How does an antibody hold on to a surface where charged side chains sit among prolines and aromatic rings? Covering nonpolar atoms is generally favorable, but taking water away from a charge has a cost that a suitable partner must repay. Our site, on the divalent-cation tolerance protein CutA from Pseudomonadota, presents just such a mixture.

Here is the target: MSEVLLVVTNLPDRASAERVAEALVIQRVAACVNVLAECVSIYRWEGKLEHANEVPLLIKTTRAAYPKLEVALRKLHPYELPEIIALPVDTGLPEYLNWVVQETQTGNQA

And here is the starting antibody Fv: VH: QITLKESGPTLVKPTQTLTLTCTVSGFSLEFRKINWIRQPPGKALEWLGVIRAEDFFYYNAAFMSRLTITKDNSKNQVVLTMNNMDPVDTATYYCARRTDKPHKRAIEYWGQGTLVTVSS VL: DIQMTQSPSSLSASVGDRVTITCKASQDISNTLAWYQQKPGKAPKLLIYDASNRNTGVPDRFSGSGYGTDFTFTISSLQPEDIATYFCQQYKNLPFTFGQGTKLEIK

A model of the two together, with the target as the first chain:
Amino acid sequence: MSEVLLVVTNLPDRASAERVAEALVIQRVAACVNVLAECVSIYRWEGKLEHANEVPLLIKTTRAAYPKLEVALRKLHPYELPEIIALPVDTGLPEYLNWVVQETQTGNQA
Amino acid sequence: QITLKESGPTLVKPTQTLTLTCTVSGFSLEFRKINWIRQPPGKALEWLGVIRAEDFFYYNAAFMSRLTITKDNSKNQVVLTMNNMDPVDTATYYCARRTDKPHKRAIEYWGQGTLVTVSS
Amino acid sequence: DIQMTQSPSSLSASVGDRVTITCKASQDISNTLAWYQQKPGKAPKLLIYDASNRNTGVPDRFSGSGYGTDFTFTISSLQPEDIATYFCQQYKNLPFTFGQGTKLEIK
């Protein structure tokens, strides 16, 4: 059981995705954010099938940093109901996982 | 049921300060973004600003020197303050919120609007 | 700021007519455009979001299309209750900006 979480969210365009990704790393609520290629999101709303073009983010963070990450995302995200879901990282390269933990420590930053 | 309601109507003399309160119900203001938008008689709507949190807001540059928007989540209120009012500021003022639809960000919920008249 | 240019400024049509209104953005806004109906003394009502999606409860006669800078709003068969001002709004970037509006009248 690792401390690392993979968090997924979608932004409406690449410019907003890059701005959000940068902010999360600067605030140390994420160690790394991948900004992916555009995708098509398909979902049902009020009985209708809808499509949206979005840019996914893969956010590497920790269980300890997640509450602050979620607050930061809710402030930064242009949607009122953003997609924010977390997946536990079961295993990975130990040195990389340790680096994620170190980069998301939110202790005294004096 | 989501509602937004502006205080007023208000008569203000030139140079005075306008204060409008938007009272919301049916949702929590925490992390919700509230816009202020006005419409001068017979003219296009003008976006004034948005508040997301006490430390997260954005004002239209055309109004920013005299505009302040504040938010009190515990009272379900958002307050617009505009200094140095002029007759050209006569308009209907609305508070408004974006849609709850996932993956979307259009403004959907509007208050009924409040008339602000600026005259001697 | 992104300027929204709407045409025509006014339009007179008969019940049953097809009505078309256009909106042009000064820069690429992809599909981040809404169409509103506003009746006198009332708040705007969201009809179309993301250029082409009808909002809840909006009749099928209302439709929208476009991407980038050029957008079209259509009423396929005009009804008497459609007398209103219609306007577009971009929400790609702050400040949000609005078209001047099209006042629609019945002949």

Every structure and binding effect we discuss comes from a computer model's assessment of the interface, with nothing measured. Numbering is sequential along each chain. Antibody residues are labelled VH or VL, and each variant is compared with the parent sequence, the best design up to that point.

## Variant 1: VH position 104

We begin by changing VH lysine 104 to serine, in CDR-H3, and the variant ranks worse. The lysine hydrogen-bonds to target Tyr43 and to the backbone of target His51. Serine is probably too short to do the same, though the model cannot place this variant reliably. The parent sequence stands.

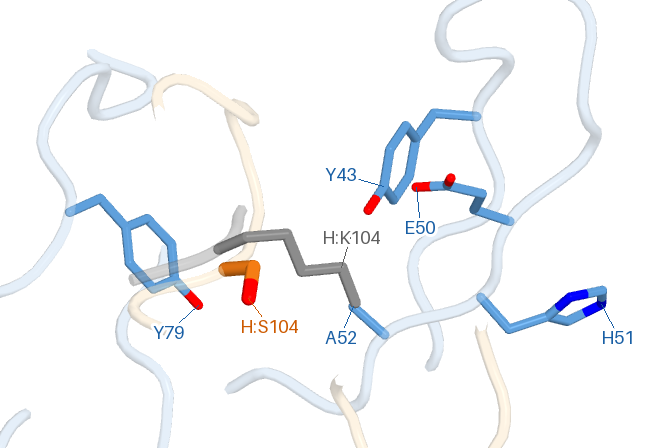
VH lysine 104 to serine, with the old side chain gray, the new one orange, and target Tyr43, Glu50, His51, Ala52 and Tyr79 blue. Here and below, any dashes link polar atoms that lie close in one sampled model; a bond that most other predictions lack is treated as absent in the text.

## Variant 2: VH position 98

Mutating VH arginine 98 to tyrosine, also in CDR-H3, brings a predicted gain. Arginine hydrogen-bonds to the backbone of target Pro78 and lies against target Glu80. Tyrosine gives up that bond and rests on both residues, plausibly because an aromatic ring makes a good partner for proline.

The surroundings adjust too. Among other shifts, VH Lys33 gains a hydrogen bond to the backbone of target Tyr79, VH Tyr58 meets target Arg19, and VH Lys104 loses its bond to target His51. We carry the tyrosine forward.

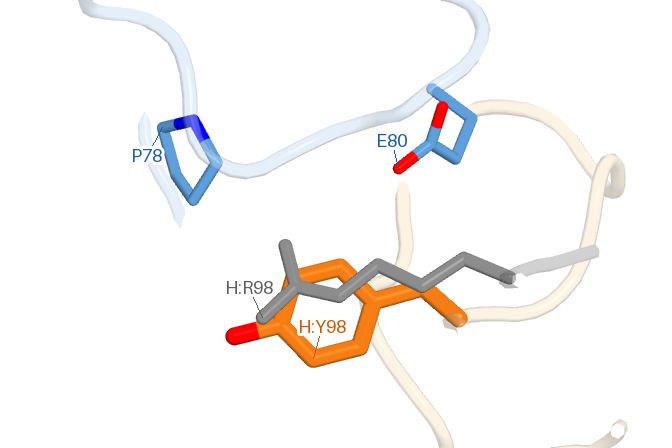
VH arginine 98 to tyrosine, beside target Pro78 and Glu80.

## Variant 3: VH position 99

Next door, VH threonine 99 to tyrosine gives a large predicted loss. Threonine only grazes target Glu80, and the variant has no dependable structure, so the contacts do not explain this. Perhaps the loop cannot accommodate a large ring. We keep threonine.

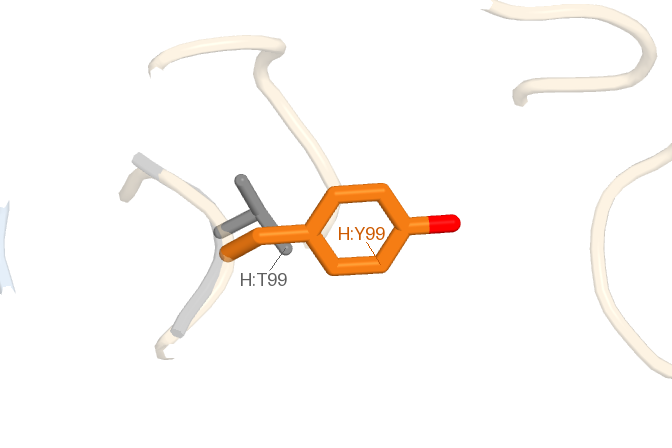
VH threonine 99 to tyrosine, with no target residue near enough to be drawn.

## Variant 4: VL position 50

In CDR-L2, VL aspartate 50 to asparagine leaves the ranking essentially unchanged. The aspartate sits near another negative charge, target Glu50, whereas the neutral amide just brushes target Tyr43, Glu50 and His51. Any repulsion here appears to cost little, and aspartate stays.

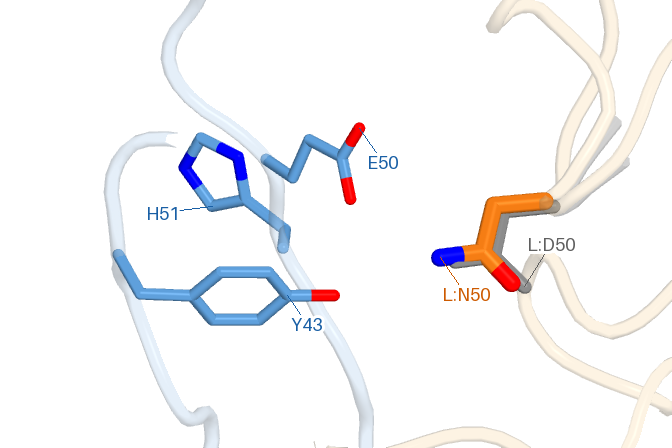
VL aspartate 50 to asparagine, with target Tyr43, Glu50 and His51.

## Variant 5: VH position 98

With VH tyrosine 98 to alanine, we get a poorer predicted binder. The variant's geometry is uncertain, but a methyl group can hardly cover target Pro78 and Glu80 as the ring does. This supports the idea that the ring's packing matters, and we retain it.

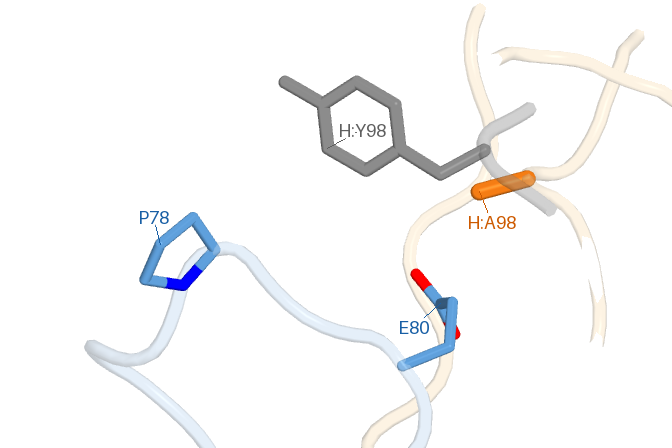
VH tyrosine 98 to alanine, next to target Pro78 and Glu80.

## Variant 6: VH position 103

Now take VH histidine 103 to tyrosine, in CDR-H3. The predicted effect is strongly negative. Histidine nestles against target Tyr43 and Glu54 and hydrogen-bonds to that glutamate, while its backbone bonds to target Tyr79. We have no trustworthy placement for tyrosine, but a longer side chain with its polar group farther out probably cannot reproduce this fit. Histidine remains.

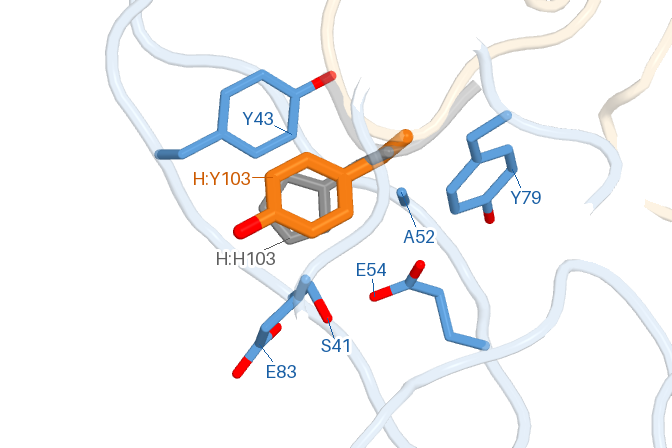
VH histidine 103 to tyrosine, among target residues including Tyr43, Glu54 and Tyr79.

## Variant 7: VH position 101

In the same loop, VH lysine 101 to phenylalanine ranks far worse. The lysine lies against target Trp45, whose ring can suit both a hydrocarbon chain and a positive charge. Phenylalanine is rigid and uncharged, and either property might be responsible, since the model settles on no clear arrangement. The mutation is dropped.

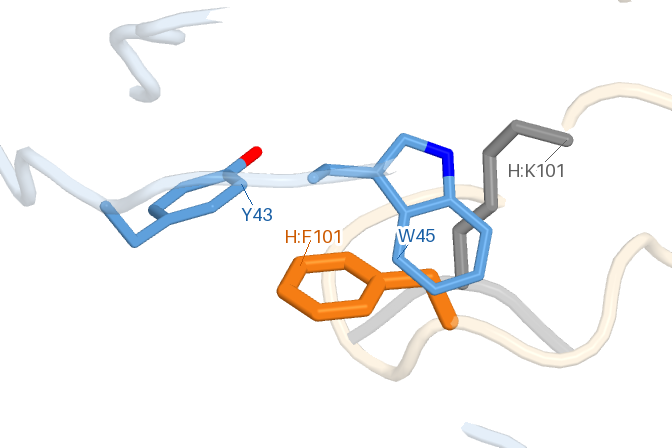
VH lysine 101 to phenylalanine, with target Tyr43 and Trp45.

## Variant 8: VH position 104

We return to VH lysine 104 to serine, now with VH Tyr98 in the parent sequence, and see a large predicted gain. Here the lysine hydrogen-bonds to target Tyr43 and forms a salt bridge with target Glu50. Serine merely skims target Tyr79, but VH Lys101 takes over both of those interactions.

There are apparent costs: VH His103 loses its backbone bond to target Tyr79, and VL Arg54 trades a backbone bond to target Lys48 for a close approach of their positive charges.

Why does one mutation give opposite results? The two backgrounds differ only at VH position 98, so I infer that the tyrosine favors a loop arrangement in which VH Lys101 can step in once its neighbor shrinks. Serine joins the parent sequence.

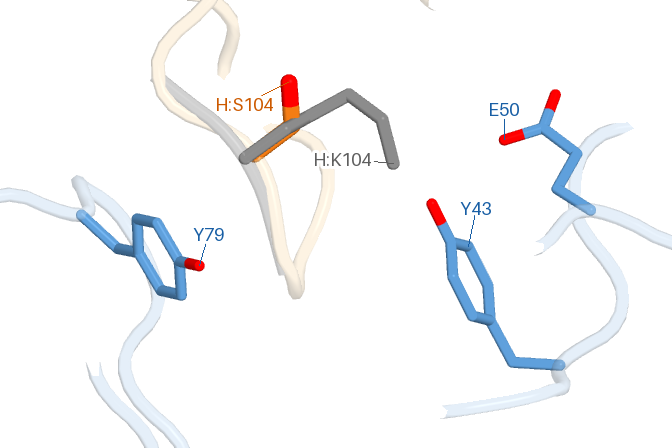
VH lysine 104 to serine, with target Tyr43, Glu50 and Tyr79.

## Variant 9: VH position 52

Over in CDR-H2, VH arginine 52 to leucine makes a better predicted binder. Arginine hydrogen-bonds to the backbone of target Leu76 and touches target Pro78. Leucine packs against both, likely covering this nonpolar patch without the cost of burying a charge. Meanwhile VH Phe56 gains contact with target Val20, although VH Phe31 leaves target Val71 and VH Ala53 leaves target Lys75. We carry leucine forward.

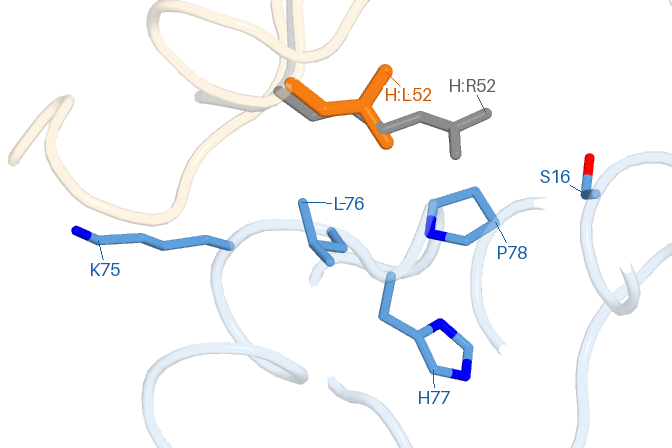
VH arginine 52 to leucine, near target Ser16, Lys75, Leu76, His77 and Pro78.

## Variant 10: VH position 52

For VH leucine 52 to valine, the predicted effect is negative. Valine, shorter by one carbon, still meets target Leu76 but no longer reaches target Pro78. It seems this position needs reach as well as hydrophobicity, so leucine stays.

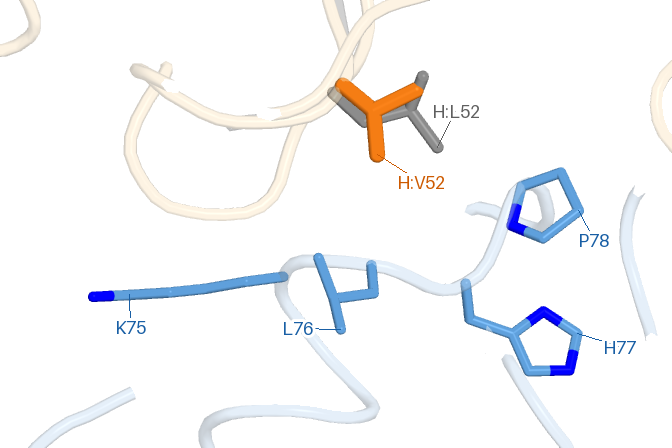
VH leucine 52 to valine, with target Lys75, Leu76, His77 and Pro78.

## Variant 11: VH position 57

Farther along CDR-H2, VH phenylalanine 57 to isoleucine ranks about level with the parent sequence. Both residues hydrogen-bond to target Arg19 through their own backbone, which probably explains why the swap matters so little. We keep phenylalanine.

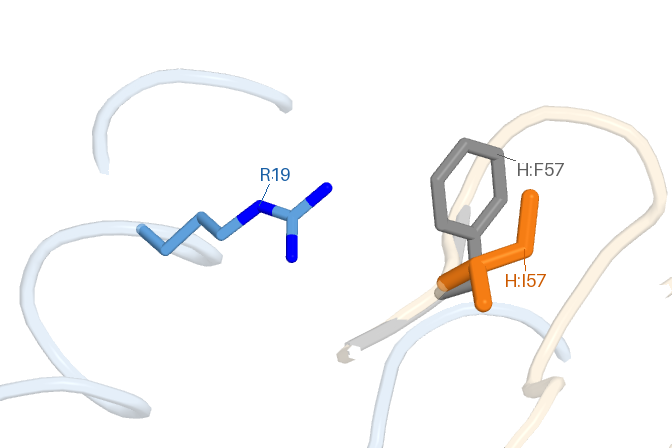
VH phenylalanine 57 to isoleucine, beside target Arg19.

## Variant 12: VH position 100

Back in CDR-H3, VH aspartate 100 to serine has a neutral predicted effect. It removes a negative charge near target Glu80 and leaves only glancing contact with that residue and target Leu81. However, VH Lys33 loses its bond to the backbone of target Tyr79, so benefit and cost may cancel. The parent sequence is unchanged.

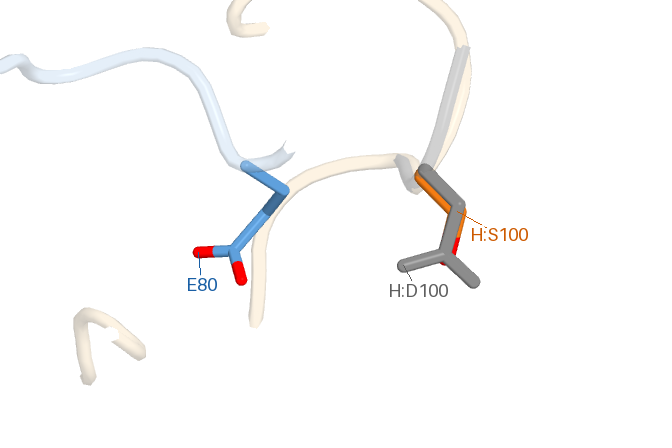
VH aspartate 100 to serine, near target Glu80.

## Variant 13: VL position 54

Changing VL arginine 54 to lysine, in CDR-L2, makes no appreciable difference to the ranking. Either residue puts a positive charge close to target Lys48, so the electrostatics presumably stay much the same. Arginine is retained.

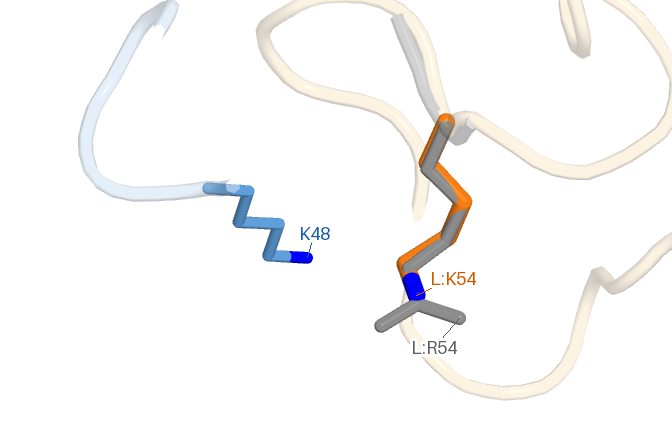
VL arginine 54 to lysine, with target Lys48.

## Variant 14: VH position 32

In CDR-H1, VH arginine 32 to phenylalanine yields a comparable predicted binder. Arginine engages target Glu80 through packing, a salt bridge and a hydrogen bond to the glutamate's backbone. Phenylalanine keeps only the packing, but other residues may compensate: VH Lys33 now forms a salt bridge with that glutamate, VH Tyr98 regains contact with it, and VH Glu30 meets target Lys75. We stay with arginine.

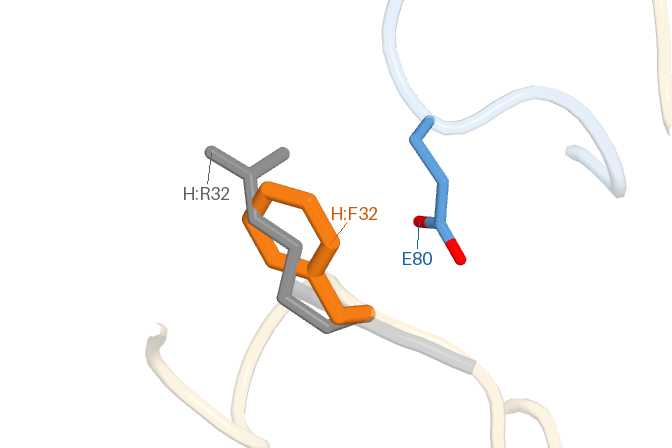
VH arginine 32 to phenylalanine, next to target Glu80.

## Variant 15: VH position 31

One residue earlier, VH phenylalanine 31 to glutamine produces a predicted loss. The ring lies across target Arg74 and Lys75, whereas glutamine touches only the arginine, and VH Phe56 also loses target Val20. Both basic residues have long hydrocarbon stems, which a ring probably covers better than an amide does. Phenylalanine stays.

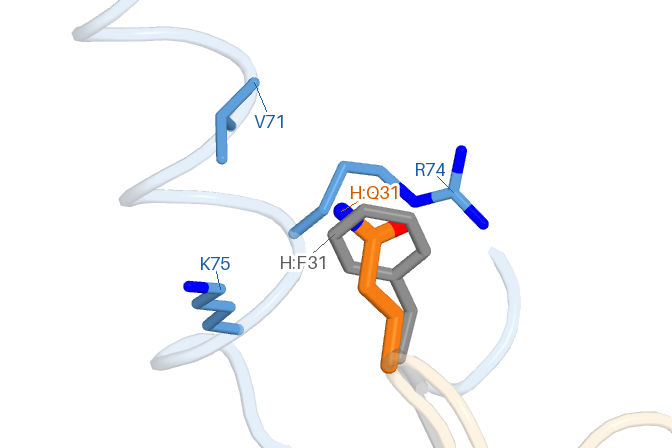
VH phenylalanine 31 to glutamine, with target Val71, Arg74 and Lys75.

## What the predictions favor

The best design overall is variant 9, which ranks far better than the start. It combines VH arginine 98 to tyrosine, VH lysine 104 to serine and VH arginine 52 to leucine, and its interface is modelled with confidence.

Here is its sequence: VH: QITLKESGPTLVKPTQTLTLTCTVSGFSLEFRKINWIRQPPGKALEWLGVILAEDFFYYNAAFMSRLTITKDNSKNQVVLTMNNMDPVDTATYYCARYTDKPHSRAIEYWGQGTLVTVSS VL: DIQMTQSPSSLSASVGDRVTITCKASQDISNTLAWYQQKPGKAPKLLIYDASNRNTGVPDRFSGSGYGTDFTFTISSLQPEDIATYFCQQYKNLPFTFGQGTKLEIK

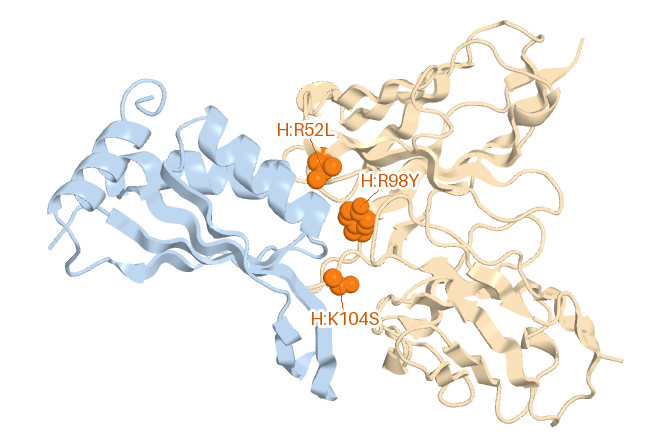
The whole final complex, with CutA pale blue, the antibody pale orange, and side chains that differ from the start as orange spheres.

So what does CutA want? Around target Leu76 and Pro78, the predictions favor uncharged side chains large enough to pack: leucine at VH 52 and tyrosine at VH 98. They also prefer a ring to an amide at VH 31, against target Arg74 and Lys75.

On the target's strands, they favor well-placed polar groups: histidine at VH 103 for target Glu54, and lysine at VH 101 for target Tyr43, Trp45 and Glu50. A small serine suits VH 104, provided VH Tyr98 is present.

Removing the like charge at VL 50 or VH 100 brings no predicted benefit. What the predictions advise against is shortening the side chains at VH 52 and 98, and putting bulkier aromatic residues at VH 99, 101 or 103.